Mutating a minibinder against a YbdD/YjiX family protein

The target was a small YbdD/YjiX family protein from Roseobacteraceae, possibly a single domain of it. The site was a largely helical surface, bordered by loops, that mixed hydrophobic and charged side chains.

Target sequence: MASGPISSACMASDRRARSRALCGCIQAAADQTLSRSEQRRAVAFYKDPHSAQEIRQSDRERDERFWKAYRAYGDRAERLCR

Starting binder, 81 residues: MKNKVTNFKFEKIGPGLYSADFEVDGKKLFVTVGDELESPDEIVKYTVADKKTLEQAKKILKKLGNKEIEKVFKKIKKEIQ

The predicted pose of the binder on its target:
Amino acid sequence: MASGPISSACMASDRRARSRALCGCIQAAADQTLSRSEQRRAVAFYKDPHSAQEIRQSDRERDERFWKAYRAYGDRAERLCR
Amino acid sequence: MKNKVTNFKFEKIGPGLYSADFEVDGKKLFVTVGDELESPDEIVKYTVADKKTLEQAKKILKKLGNKEIEKVFKKIKKEIQ
């Protein structure tokens, strides 16, 4: 099982779809697409989805780069963890 | 007819993160939600209009009414399932 900030947040969640297999899989996708610091930012979206709206709407270059990386992570996880 | 949701779109952004976009009276609204969406009140609480205008979205949703808000909530819940 891949281990890191994403899998830890996934395993700590109260979600019905939670499993070791899923949490490890989305961590593996994160390892391929996000730096470790980006993974820590992404954990905030998992805990508080509303916070993602601020990044989605941001005109700051740093936030735009992160949002691009996050979208790549989401696409990778969808392909890898179906 | 005025005060109806149109152009509803749903997208999975990432694991446990979803977006629903829709229009009311030609105004674009969107809400970002997670797997833990439990009630229609969360649609009212978190929906924004344009950039970062929670206040504008709340005014629009107040005119829209609870019946249409419940429809949006049910559509989102169905898509998450």

Nothing was measured in a laboratory: structures and outcomes alike were computed. Each candidate was made from, and compared with, the best design so far, called the reference. Mutated residues always belong to the binder, and the partners they touch belong to the target.

The first candidate combined three loop mutations: Pro15 to Arg, Glu36 to Arg and Lys52 to His. Pro15 had packed against target Ile26, Tyr73 and Ala77, while Glu36 had grazed Asp14 and Arg15, and Lys52 had grazed Gln57. The candidate was predicted to bind worse, with no reliable pose. A long, charged side chain probably suited the proline's hydrophobic surroundings poorly, though any of the mutations could have contributed.

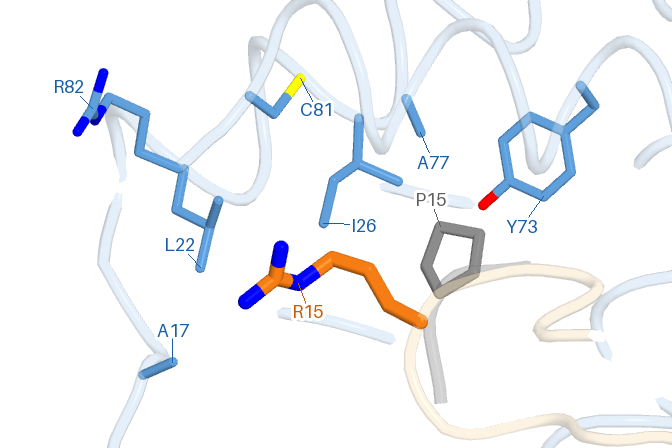
Pro15 to Arg near target Ile26, Tyr73 and Ala77, with the old side chain gray, the new one orange and target residues blue. These views use one predicted model apiece and draw its polar contacts as dashes; the discussion ignores those that don't recur across predictions.

Ile13 to Leu was paired with Ser19 to Arg. On the first strand, Ile13 had rested on target Arg56, Trp67 and Tyr70; on the second, Ser19 had hydrogen-bonded to Arg56. The modelled interaction got weaker, and the binder could not be placed with confidence. Repulsion between the new arginine and Arg56 was a plausible cause.

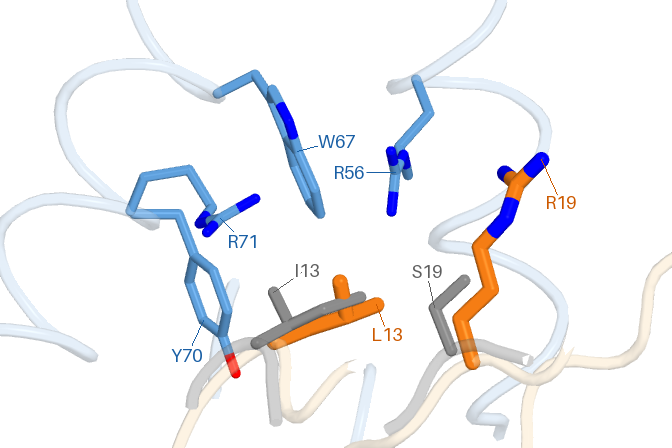
Ile13 to Leu and Ser19 to Arg, with target Arg56, Trp67, Tyr70 and Arg71.

Next came Ile13 to Thr, Pro15 to Phe and Tyr46 to Asn. The first two altered the hydrophobic contacts just described, and binder Tyr46, in the first helix, had leaned on target His50. The set was predicted to be damaging and left the pose uncertain. Lost hydrophobic surface or crowding by phenylalanine could have explained it.

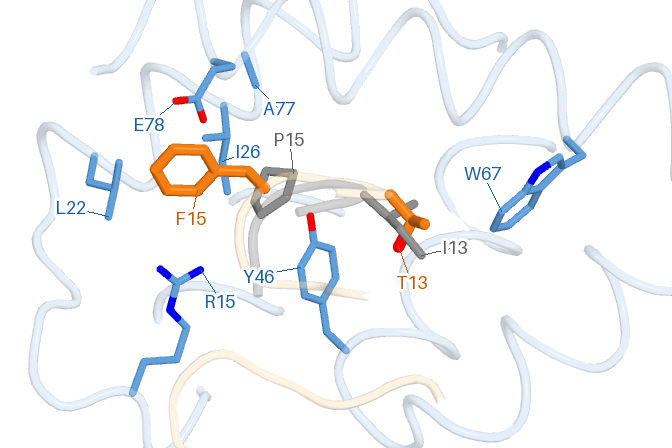
Pro15 to Phe and Ile13 to Thr, with target Leu22, Ile26, Trp67 and Ala77.

Thr32 to Gln changed a third-strand residue that had hydrogen-bonded to target Arg56. This candidate was predicted to bind worse and had no dependable pose. Glutamine can also hydrogen-bond, but it is longer and lacks the beta-branching that favors strands, so it may have fitted less well.

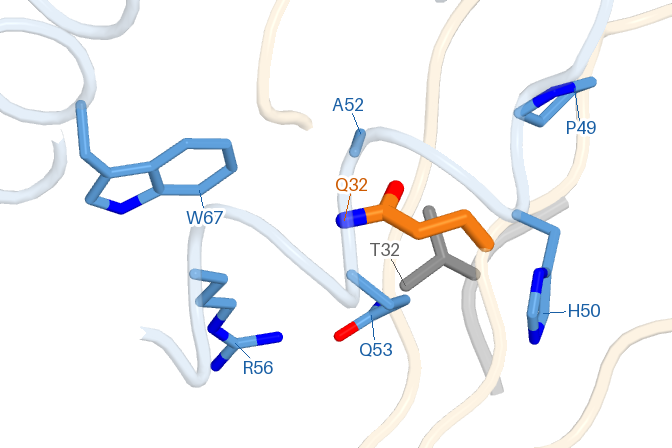
Thr32 to Gln, with target Pro49, Gln53 and Arg56.

Leu54 to Asn fell in the second helix, where the leucine had made no consistent target contact. It was predicted to be tolerated, with no gain. Asparagine found no lasting partner either, which probably explained the indifference. The starting design remained the reference.

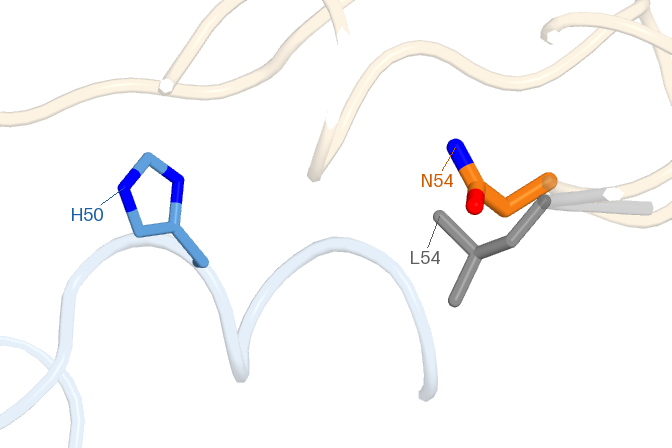
Leu54 to Asn, with target His50.

Glu11 to Leu replaced a first-strand residue salt-bridged to target Arg71. The modelled interaction stayed about the same. Leucine made no regular contact, and binder Asp35 stopped packing on Arg15. The bridge apparently contributed little, as is common for ion pairs exposed to water. The mutation was not kept.

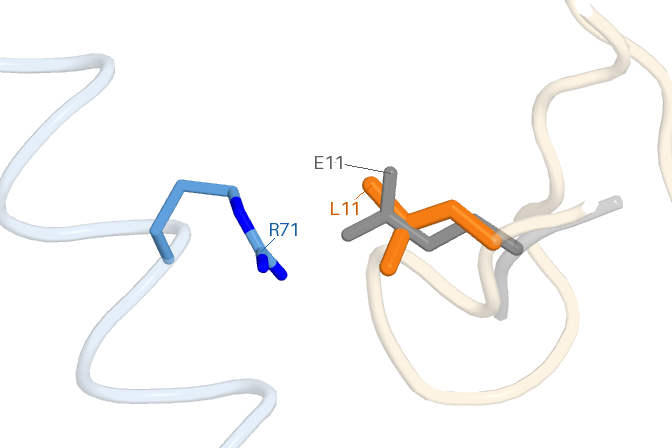
Glu11 to Leu, with target Arg71.

Gly14 to Met was tried with Val48 to Tyr. Gly14, on the first strand, had brushed target Tyr70 and Gly74, and Val48, on the fourth, had packed against Gln53. The pair was predicted to be severely damaging, and no convincing pose emerged. Both added bulk where the chains were already close, so either might have clashed.

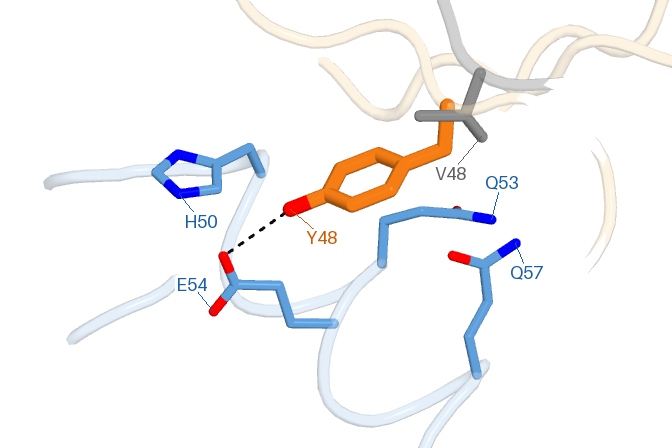
Val48 to Tyr, with target His50, Gln53, Glu54 and Gln57.

Gly16 to Leu added a side chain in the loop after Pro15, where glycine had only skimmed target Arg15. The candidate was predicted to bind better and became the reference. Leu16 packed against target Arg15, Leu22 and Tyr46, probably covering hydrophobic surface that glycine had left bare. Binder Asp35 traded its Arg15 salt bridge for hydrogen bonds to Arg16, Ile13 shifted from Tyr70 to Arg71, and Leu17 lost contact with Ala52.

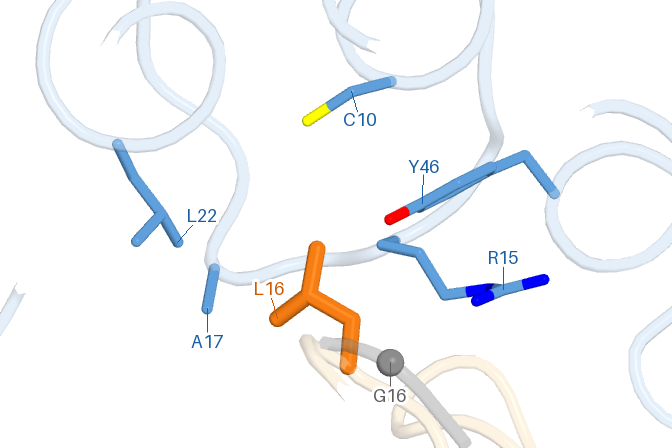
Gly16 to Leu, with target Arg15, Leu22 and Tyr46.

Ile13 to Leu was then tried alone, with the isoleucine now lying against target Trp67 and Arg71. Predicted binding was essentially unchanged, so the reference stood. Leucine packed on Arg56 and Trp67 and made a backbone hydrogen bond to Arg71. Either isomer seemed to serve, which pointed toward Ser19 to Arg as the trouble in the earlier pairing.

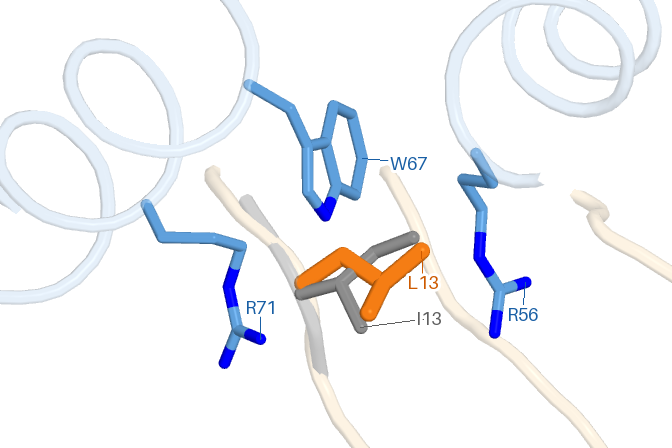
Ile13 to Leu, with target Arg56, Trp67 and Arg71.

Lys12 to Glu and Ser19 to Glu introduced acids on neighboring strands. Lys12 had formed a salt bridge with target Glu78, and Ser19 a hydrogen bond with Arg56. The modelled interaction got weaker. Glu19 did form a salt bridge with Arg56, but Glu12 had no steady partner, and binder Phe30 came off Arg56. Putting like charge opposite Glu78 may have cost more than the new bridge returned.

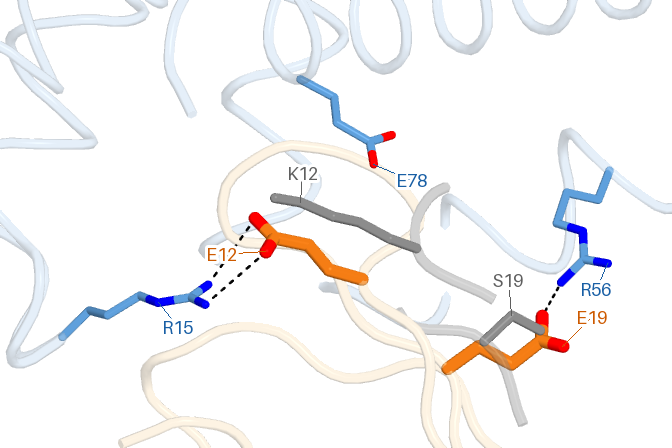
Lys12 to Glu and Ser19 to Glu, with target Arg56 and Glu78.

Leu16 to Met altered the loop residue resting on target Arg15, Leu22 and Tyr46. The swap was predicted to be tolerated without benefit, and leucine stayed. Methionine retained Arg15 and Leu22 and touched Ala17 in place of Tyr46, suggesting that hydrophobic bulk mattered more here than exact shape.

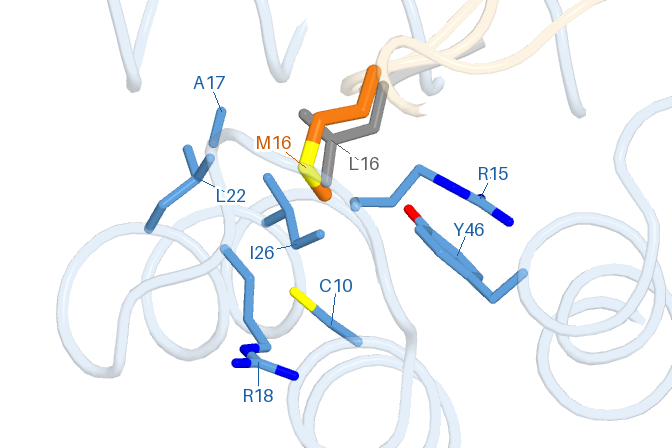
Leu16 to Met, with target Arg15, Ala17, Leu22 and Tyr46.

Another candidate carried Lys12 to Arg and Asp35 to Gly. Lys12 had paired with target Glu78, while Asp35, in a loop, had packed on Arg15 and Arg16 and hydrogen-bonded to Arg16 and Ala17. It was predicted to bind worse. Arg12 hardly reached Glu78, Gly35 held no contact, and binder Phe30 and Thr32 let go of Gln53. Losing the aspartate's polar network was a likely cost, although the lost lysine bridge could have shared the blame.

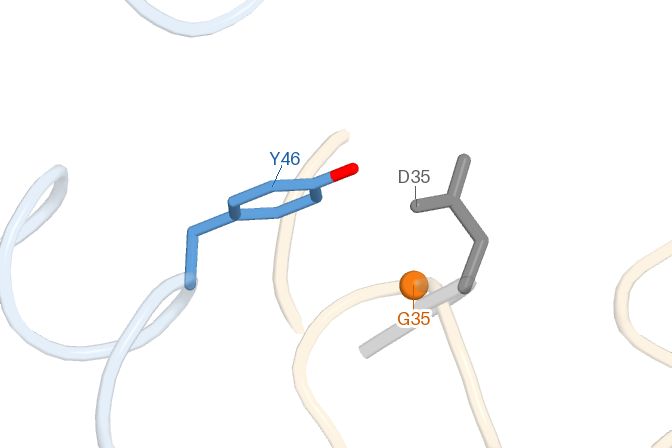
Asp35 to Gly, with the old binder laid onto the new pose and target Tyr46 drawn.

Asp21 to Glu, Gly34 to Leu and Glu36 to Asn were made together. Asp21, on the second strand, had grazed target Arg56, and Gly34, on the third, had grazed Arg15 and Pro49. Glu36 had packed on Asp14 and Arg15, forming a salt bridge with the latter. The modelled interaction got much stronger, and all three mutations entered the reference. Leu34 packed against target Tyr46 and Pro49, and Asn36 hydrogen-bonded to Ser13 and, through the backbone, to Arg15. Glu21 had no stable contact. Elsewhere, binder Glu11 gained a bridge to Arg56, and Leu16 moved from Arg15 and Leu22 to Arg18. New hydrophobic packing and neutral hydrogen bonding were both plausible sources of the gain, but neither was isolated.

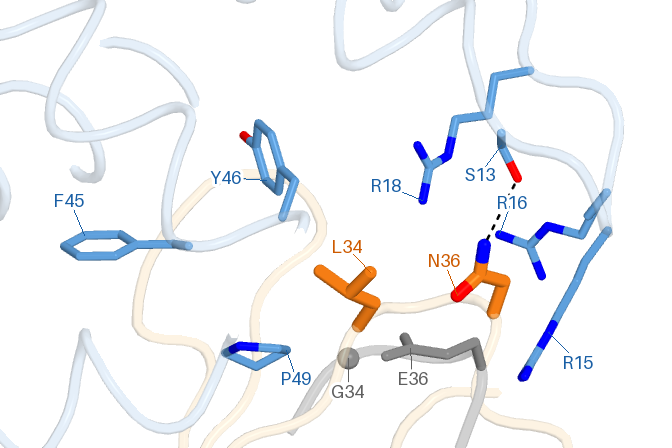
Glu36 to Asn and Gly34 to Leu, with target Ser13, Arg15, Tyr46 and Pro49.

Ala49 to Lys changed a fourth-strand residue that had made a backbone hydrogen bond to target Gln57. The candidate was predicted to bind far worse. Lys49 had no persistent contact, binder Val48 slid from Gln53 to His50, and binder Tyr46 lost His50. Since lysine has the same backbone groups as alanine, its larger, charged side chain probably displaced the strand.

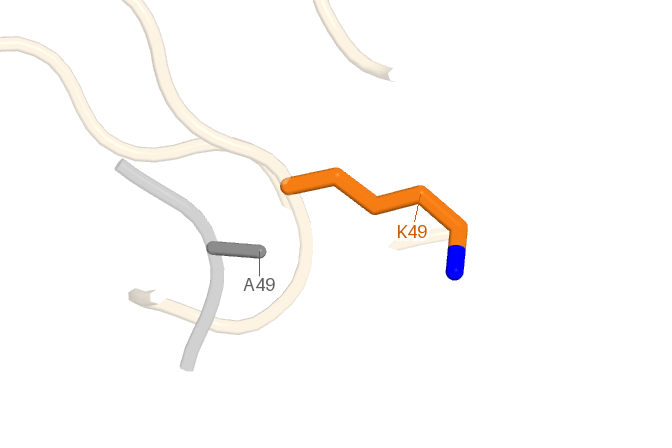
Ala49 to Lys, with no target residue close enough to be drawn.

Glu11 to Asp, Asp35 to Arg and Lys52 to Met followed. Glu11 had salt bridges to target Arg56 and Arg71, Asp35 had them to Arg16 and Arg18, and Lys52 had lightly touched Gln57. The combination was predicted to be very damaging. Asp11 preserved its bridges, but Arg35 and Met52 made no steady contacts, and binder Asn36 lost its bond to Ser13. Charge reversal beside the target's arginine-rich loop was the likeliest explanation.

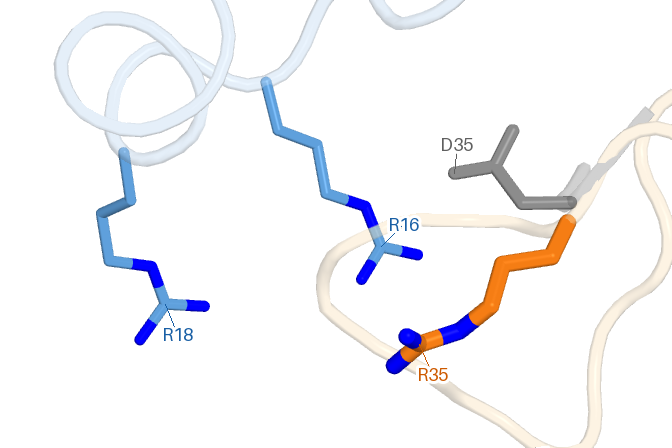
Asp35 to Arg, with target Arg16 and Arg18.

Ile13 to Leu was combined with Phe30 to Pro. Ile13 now sat only loosely against target Ala52, Arg56, Trp67, Tyr70 and Arg71, and Phe30, on the third strand, packed on Gln53. The modelled interaction weakened. Leu13 packed on Trp67, but Pro30 had no regular partner, and the bond from binder Ala49 to Gln57 disappeared. Proline was the likelier cause, since it removed the aromatic ring and tends to disrupt strands.

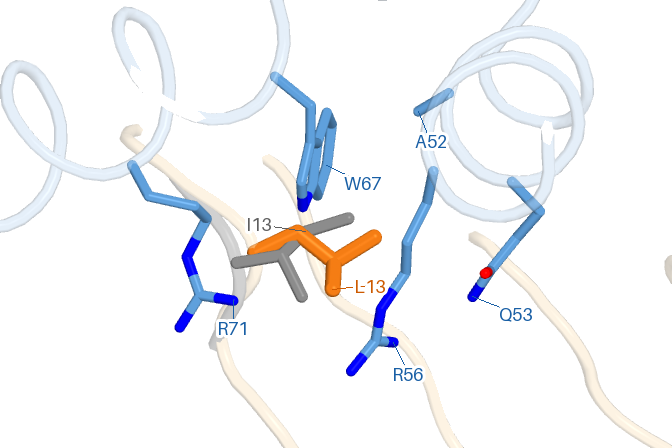
Ile13 to Leu, with target Arg56, Trp67 and Arg71.

Phe30 to Leu, on its own, changed the same ring lying against target Gln53. It was predicted to bind worse. Leucine still touched Gln53, but binder Tyr46 lost Pro49 and His50, and Asp35 lost its bridge to Arg16, despite some new contacts elsewhere. The broad, flat ring may have helped seat the binder in a way that neither leucine nor proline could.

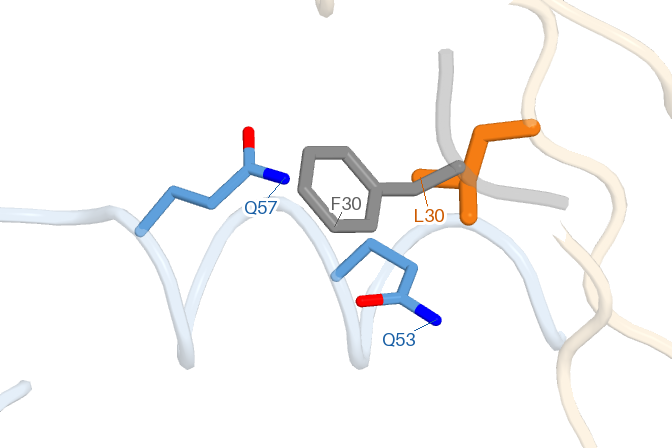
Phe30 to Leu, with target Gln53 and Gln57.

Pro15 to Met replaced the loop residue that packed on target Ile26 and Tyr73 and made a backbone hydrogen bond to target Tyr46. Predicted binding was far worse, with no trustworthy pose. Methionine is hydrophobic, so that property alone did not appear sufficient. Proline's compact, rigid ring probably both fitted the site and shaped the loop, consistent with the earlier arginine and phenylalanine candidates.

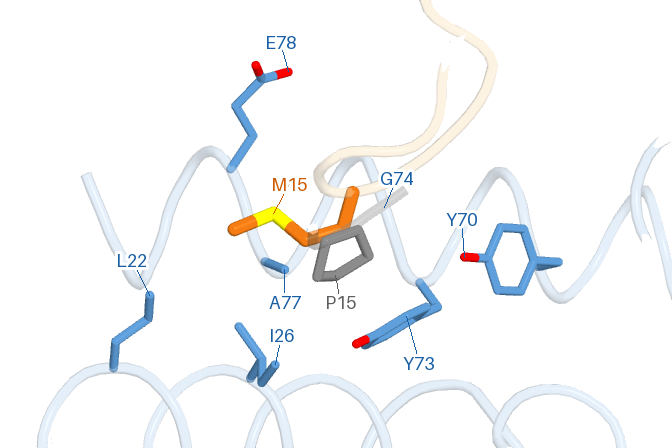
Pro15 to Met, with target Leu22, Ile26, Tyr73 and Ala77.

Ile13 to Leu was also paired with Tyr46 to Gln. Ile13 had lain loosely around target Trp67, and binder Tyr46 had packed against Pro49 and His50. The pair was predicted to be advantageous and became the reference. Leu13 packed on Trp67, while Gln46 kept Pro49 and hydrogen-bonded to the backbone of His50. Binder Pro15 gained contact with Ala77, though Asp35 lost its Arg16 bridge and Asn36 its backbone bond to Arg15. Leu13 alone had been neutral in an earlier reference, so the glutamine's hydrogen bond may have helped, but it was not tested separately.

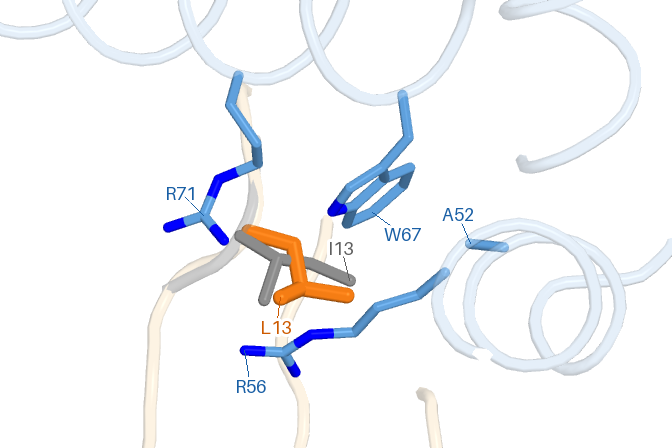
Ile13 to Leu, with target Ala52, Arg56, Trp67 and Arg71.

That candidate was the best overall, predicted to bind far better than the start and with a confidently modelled interface. It carried Ile13 to Leu, Gly16 to Leu, Asp21 to Glu, Gly34 to Leu, Glu36 to Asn and Tyr46 to Gln.

Final sequence: MKNKVTNFKFEKLGPLLYSAEFEVDGKKLFVTVLDNLESPDEIVKQTVADKKTLEQAKKILKKLGNKEIEKVFKKIKKEIQ

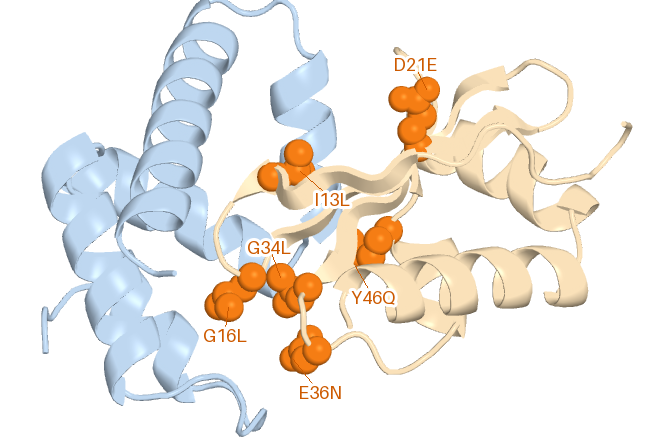
The final complex, with the target pale blue, the binder pale orange and side chains that differ from the start as orange spheres.

Against this target, the predictions favored a hydrophobic run along the binder: leucine or isoleucine at 13 on target Trp67, proline at 15 on Ile26, Tyr73 and Ala77, and leucine or methionine at 16. Binder Leu17 rested on Phe45 and Tyr70 but was never varied. Across the sheet, they favored aromatic Phe30 on target Gln53, short Thr32 and small Ala49. With less certainty, because these changed only in groups, they favored Leu34 on target Tyr46 and Pro49, Asp35 and Asn36 at the arginine-rich loop, Lys12 opposite Glu78 and Gln46 beside His50. The binder's Glu11 bridge appeared dispensable where it was tested alone. The predictions argued against replacing Pro15, shrinking Phe30 or lengthening residues 32 and 49 and, more tentatively, against adding bulk at 14 and 48 or placing positive charge at 19 or 35, opposite the target's arginines.